# A minibinder on an acidic face of a DUF6630 protein

The starting design is a helical minibinder of 69 residues, set against a DUF6630 family protein from Enterovibrio norvegicus. Its second and third helices present arginines and lysines to a surface rich in aspartate and glutamate, while the segment after the third helix lies along a target loop.

Target sequence: MDYIIKISKILLNEKFENFQSCLMLLTEKPEEYEAEGLSDKYDFSPDDIDEEYVAEEFFEEFCQTENLTLIIDWSGEDDEGQLDYFISSRMNEMGVGNVDLSIVKEWDASVSLSDYAKGEYIVEKFKVLSSYIDSKYLKLVFINNGGDCYMPFIVSVSDFIDLKKIAIEDEDYYIHDIESM

Starting design: EEAPFSEEFLERLARRSRRAAYRLRRLYDADSPAERAKRSRKLRKYLDLQFSRETPLGRALRRAYAALQ

This is the structural model for those sequences.
Amino acid sequence: MDYIIKISKILLNEKFENFQSCLMLLTEKPEEYEAEGLSDKYDFSPDDIDEEYVAEEFFEEFCQTENLTLIIDWSGEDDEGQLDYFISSRMNEMGVGNVDLSIVKEWDASVSLSDYAKGEYIVEKFKVLSSYIDSKYLKLVFINNGGDCYMPFIVSVSDFIDLKKIAIEDEDYYIHDIESM
Amino acid sequence: EEAPFSEEFLERLARRSRRAAYRLRRLYDADSPAERAKRSRKLRKYLDLQFSRETPLGRALRRAYAALQ
């Protein structure tokens, strides 16, 4: 089983079958894919297919559309608060009732971007967020996709354990945790 | 007449991202205006979403992209 499929099965959980159905339509029944409005929904049309990387590319668009991840630039957030909003929204969807990021916001207010080398601020912010996420019995993991960006996911502890069991086979595409950052 | 990037650059890029190296080569190899435009749009979107303007590789990749326009 391909590495991307193995991690998708865990990361997508109940959304995995819908992901596979949409990917099948995209690649094998493009007229049906278009008729269901999926090009607009996932911002991915049959014309965008590169046969070598369609699963990875569609997975990334699917996850962003379904609010399972976002892409954060290496140098930090493009939009103020976008990471906090994503984390809060995802934790709430996973059953954390009153997500309170006040400790993260206090940390943010206590630091200056000028105190960090380029790229250091966002890594420190992920560490602070990871501590909060851990405190709610969830885990922060990432996909390295070879770009100058971060793709964070929030997963259950059991899913985190299952993800760690999957052997990394590619140097340029793999899941990792905050400790490897 | 010469490619706007070296094989050493492509090898370094491929170790970081096989997908980025693949898309750059596909754009270079485009043999019609329609295919070139399509591959150019796709690589530009990929650069804008996933490669920094401030890293050496992001800047070099953008220079290679610009040279192929």

All structures here are computed, and every verdict on binding is derived from them, not measured. Each mutant is compared with the working design, the best so far.

## Where the first two helices meet

Which way does asparagine in place of the binder's Arg19 shift affinity? Sharply downward, the prediction says. Arginine rests against the target's Tyr53 and Glu57 and forms salt bridges with Glu56 and Glu60. With short, neutral asparagine, no reliable binding mode emerges, suggesting that reach, charge or both matter here.

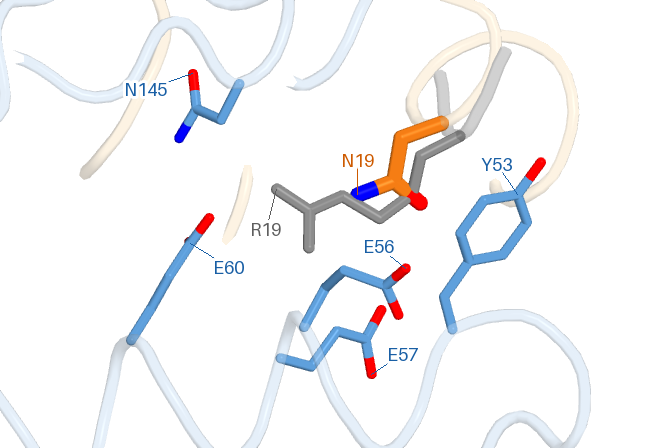
Asparagine in place of Arg19 near the target's Tyr53, Glu56, Glu57 and Glu60, with the old side chain gray, the new orange and target residues blue. The close-ups each come from a single predicted structure, whose polar contacts are dashed; only those that persist from model to model count as bonds in the text.

Does glutamine in place of Arg16 enhance binding? Yes, it is predicted to. Arginine hydrogen-bonds to the target's backbone at Gly146 and Gly147 and pairs with Asp148. Glutamine keeps the Gly146 bond, settles against that residue and hydrogen-bonds to Asp148, while the binder's Lys45 gains a bond to the backbone of target Asp43. A compact amide may fit this loop better, and it joins the working design.

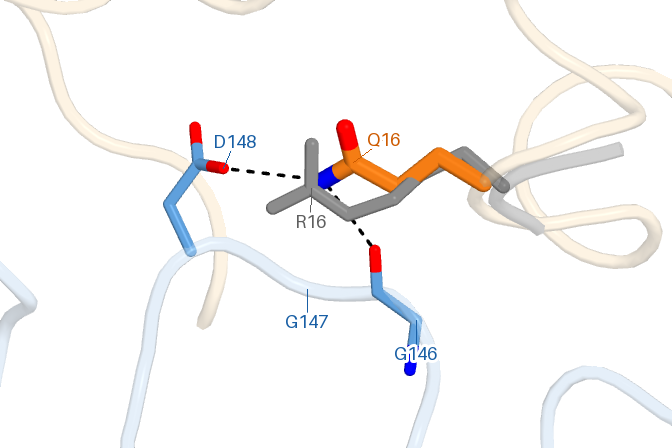
Glutamine in place of Arg16 beside the target's Gly146, Gly147 and Asp148.

## The two helices facing the acidic surface

Up, down or flat: binding with arginine in place of Lys42? Flat, as modelled. Both hold the target's Glu57 and the backbone of Asp48. Arginine trades a salt bridge with Asp50 for one with Asp48 and touches Phe44, while the binder's Lys38 leaves target Asp47. The exchange looks even, and lysine stays.

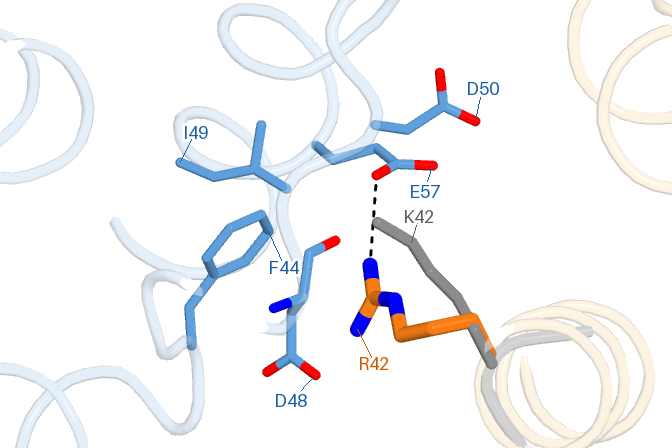
Arginine in place of Lys42 among the target's Phe44, Asp48, Asp50 and Glu57.

What is the call on alanine in place of Arg19: keep, cut or indifferent? Cut, as predicted binding is far worse. A methyl group cannot reproduce arginine's contact with the target's Tyr53 and Glu57 or its salt bridge to Glu60, and the complex has no dependable pose. Alanine favors helices, so lost contacts are a likelier cause than a weakened helix.

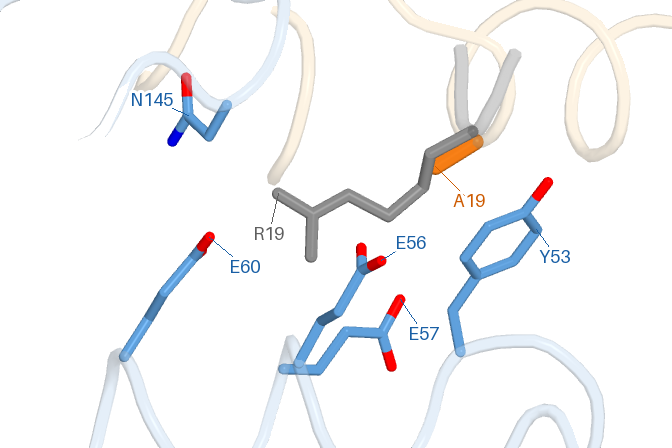
Alanine in place of Arg19, laid onto the earlier design's pose, near the target's Tyr53, Glu57 and Glu60.

Would asparagine in place of Arg19 hurt now that the binder carries Gln16? Yes, it is predicted to hurt badly. Without arginine spanning the target's Tyr53, Glu57 and Glu60, the binder's placement is again uncertain. Gln16 does not compensate.

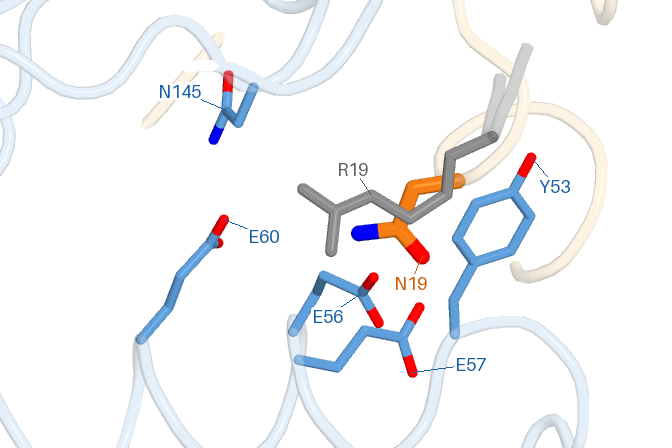
Asparagine in place of Arg19 with the target's Tyr53, Glu56, Glu57 and Glu60.

## The third helix and the loop beyond

Is the mutant with glutamine in place of Ser52 a poorer binder? Yes, far poorer by prediction. Serine nestles against the target's Asp148 and hydrogen-bonds to it through its own backbone. Glutamine may be too large for that close approach, although the model gives no trustworthy pose to check. Serine stays.

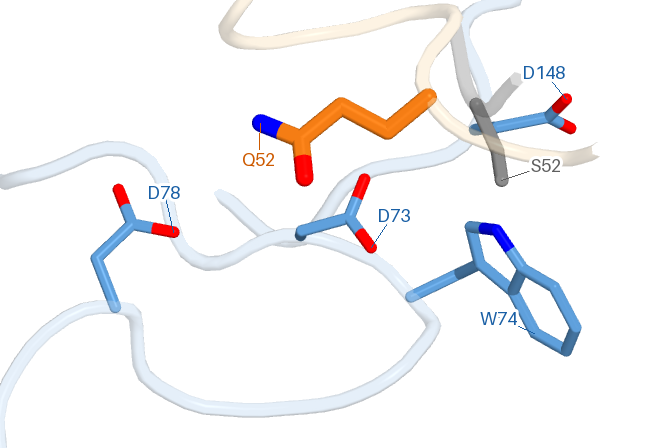
Glutamine in place of Ser52 near the target's Asp73, Trp74 and Asp148.

Where does valine in place of Gln50 move affinity? Downward, in the model. Glutamine hydrogen-bonds to the target's Glu60 and Asn145 and lies against Ile71 and Cys149. Valine retains Cys149 and a backbone bond with Asp148, and touches Gly147, but loses Ile71 and the side-chain hydrogen bonds. It is probably too short for the site and is dropped.

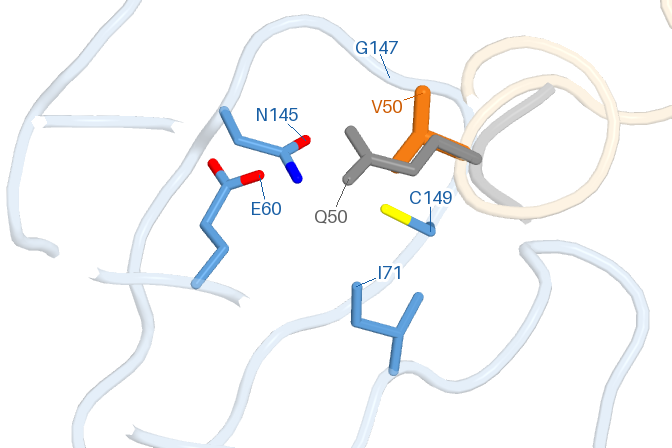
Valine in place of Gln50 among the target's Glu60, Ile71, Asn145 and Cys149.

Does lysine in place of Leu49 improve binding? Yes, the model expects it to. Leucine only grazes the target's Ile71, whereas lysine forms a salt bridge with Glu61. The binder's Lys45 gives up its own bridge to Glu61, and its Lys38 loses touch with target Asp47. Even so, a charge seems more useful here than an underused hydrophobic group, and Lys49 is carried forward.

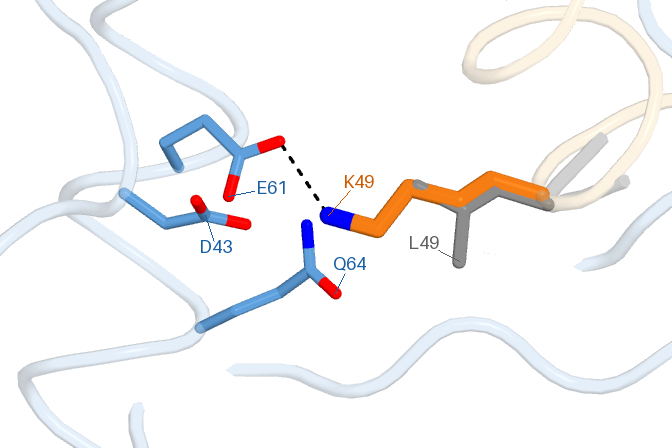
Lysine in place of Leu49 near the target's Asp43, Glu61 and Gln64.

## Around the target's acidic helix

Is binding up, down or flat with aspartate in place of Arg19? Far down, as computed, with no convincing bound arrangement. Arginine's contacts with the target's Tyr53, Glu56, Glu57 and Glu60 give way to a short, negative side chain. Repulsion may contribute, but neutral replacements also fare badly, so losing arginine could be enough.

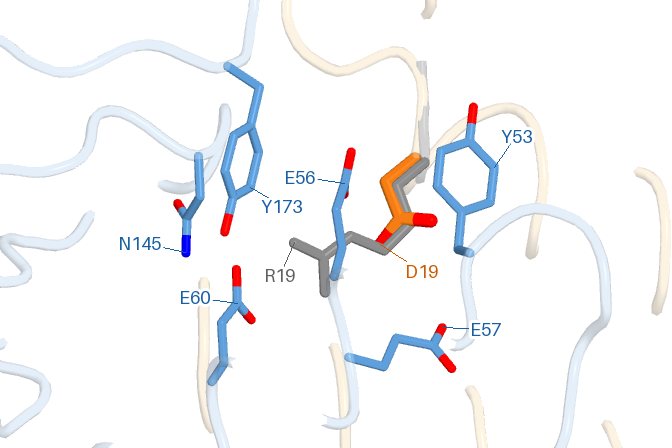
Aspartate in place of Arg19, laid onto the earlier design's pose, near the target's Tyr53, Glu56, Glu57 and Glu60.

Keep, cut or indifferent on arginine in place of Lys42, with Lys49 now present? Indifferent, since predicted binding is flat. Lysine bridges to the target's Glu57 and bonds to the backbone of Asp48. Arginine still rests on Asp48 but bonds to the backbones of Asp47 and Ile49 instead. This stretch apparently offers interchangeable partners, and lysine remains.

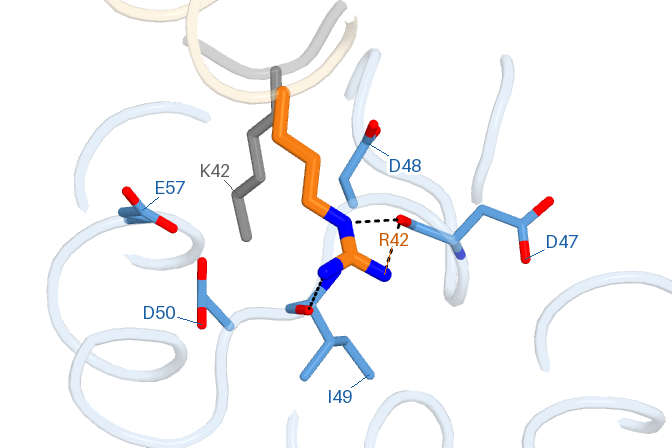
Arginine in place of Lys42 beside the target's Asp47, Asp48, Ile49 and Glu57.

Would lysine in place of Arg26 weaken the hold on the target? No, it is predicted to have little effect. Arginine forms a salt bridge with the target's Asp50, which lysine hardly reaches. That bridge seems dispensable, though Arg26 is retained.

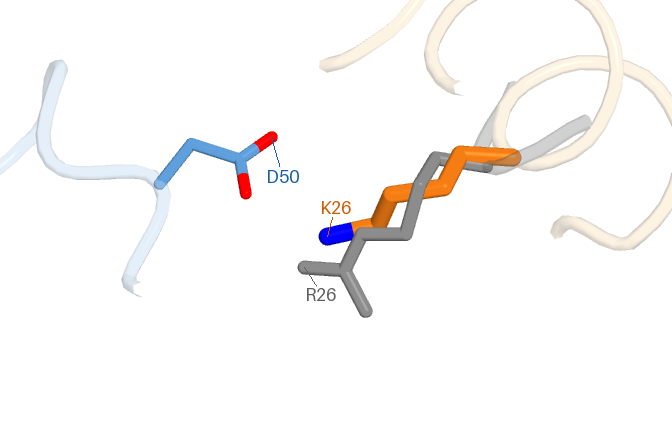
Lysine in place of Arg26 near the target's Asp50.

## Between the Asp148 loop and the acidic surface

Does glycine in place of Ser52 make a poorer binder? Yes, a much poorer one in the model. The backbone bond to the target's Asp148 survives, but packing against Asp148 and Trp74 disappears, and the binder's Gln16 lets go of target Gly146. Glycine may loosen the binder's loop. Together with the glutamine result, this suggests that the position needs a side chain, but a small one.

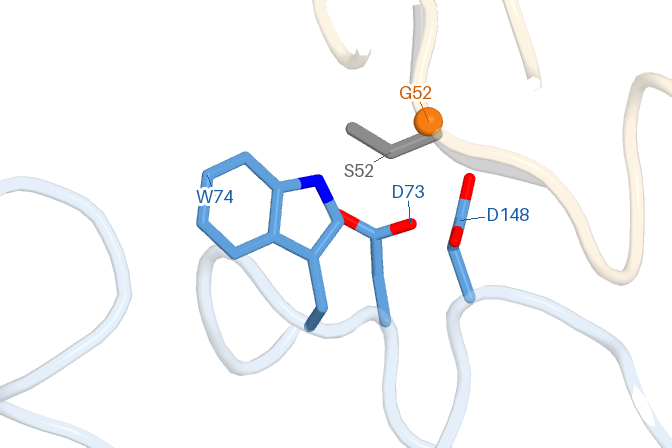
Glycine in place of Ser52 beside the target's Asp73, Trp74 and Asp148.

In which direction does lysine in place of Arg23 take affinity? Upward, by prediction. In the working design, arginine pairs only with the target's Glu57, while lysine reaches Asp50 too. The binder's Lys42 and Lys45 gain salt bridges to target Asp50 and Asp48, respectively. Some contacts fade: binder Tyr22 and Lys42 lose hydrogen bonds, and Ser52 leaves target Trp74. Better charge pairing plausibly outweighs these losses, and Lys23 is adopted.

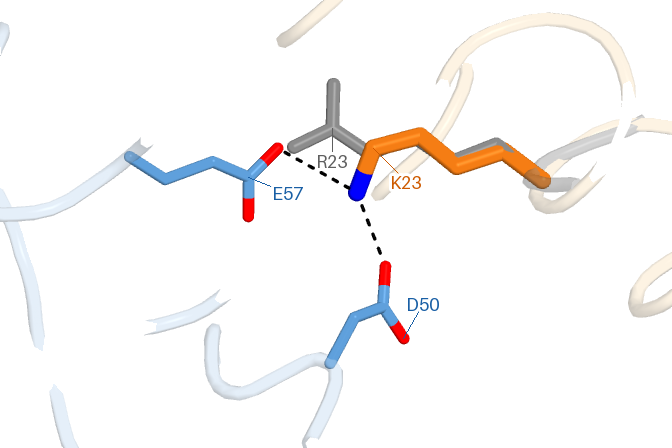
Lysine in place of Arg23 with the target's Asp50 and Glu57.

Does serine in place of Thr55 strengthen binding? No, modelled binding is essentially unaltered. Serine preserves the hydrogen bond to the target's Asp148 and the contact with Trp74. Packing on Asp148 goes, while the binder's Glu54 meets target Ser75. Threonine's methyl seems to add little, and the working design stays as it is.

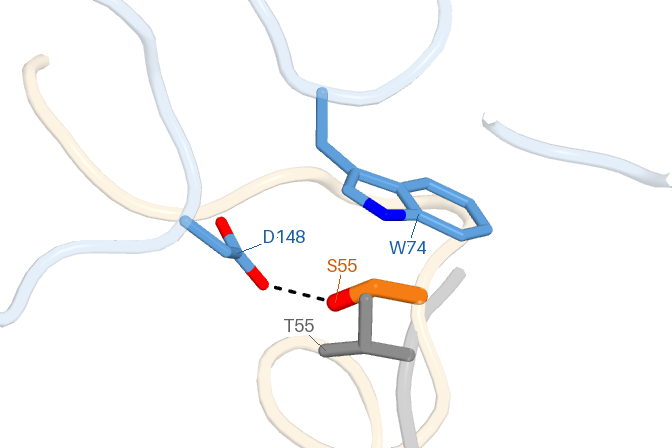
Serine in place of Thr55 beside the target's Trp74 and Asp148.

Up, down or flat with leucine in place of Gln50? Flat, the prediction says, so glutamine stays. Leucine forfeits hydrogen bonds to the target's Glu60 and Asn145, and the binder's Lys45 loses its bridge to target Asp43. Yet leucine keeps the backbone bond with Asp148 and fits against Ile71, Asn145 and Cys149. Since valine loses the same side-chain bonds and fares worse, filling the space out to Ile71 may matter more than polarity.

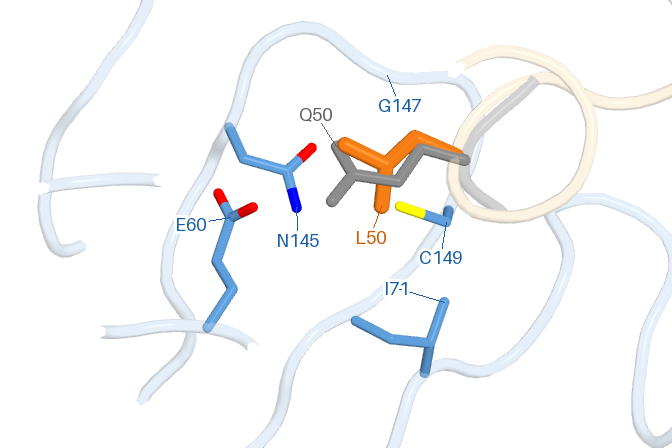
Leucine in place of Gln50 among the target's Glu60, Ile71, Asn145 and Cys149.

## What this target wants

The best design carries Gln16, Lys23 and Lys49. Its interface is modelled with confidence, and it is predicted to bind far better than the start.

Final design: EEAPFSEEFLERLARQSRRAAYKLRRLYDADSPAERAKRSRKLRKYLDKQFSRETPLGRALRRAYAALQ

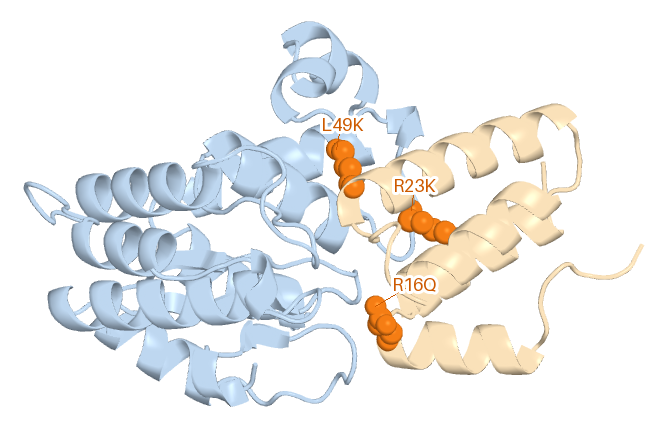
The whole final complex, with the target pale blue, the binder pale orange and side chains that differ from the start as orange spheres.

On the acidic surface, the predictions favor long, positive binder side chains. Arg19 is central, lying on the target's Tyr53 and pairing with Glu56, Glu57 and Glu60. Lysine is preferred to arginine at binder position 23 and to leucine at 49, while either basic residue serves at 26 and 42. The binder's Arg18, Tyr22 and Lys45 also contribute contacts but were never varied.

Along the target loop from Asn145 to Cys149, the predictions favor a close fit: glutamine at binder position 16, glutamine or leucine at 50, serine at 52, and threonine or serine at 55. They argue against short neutral or acidic residues at 19, valine at 50, and either enlarging or removing the side chain of Ser52.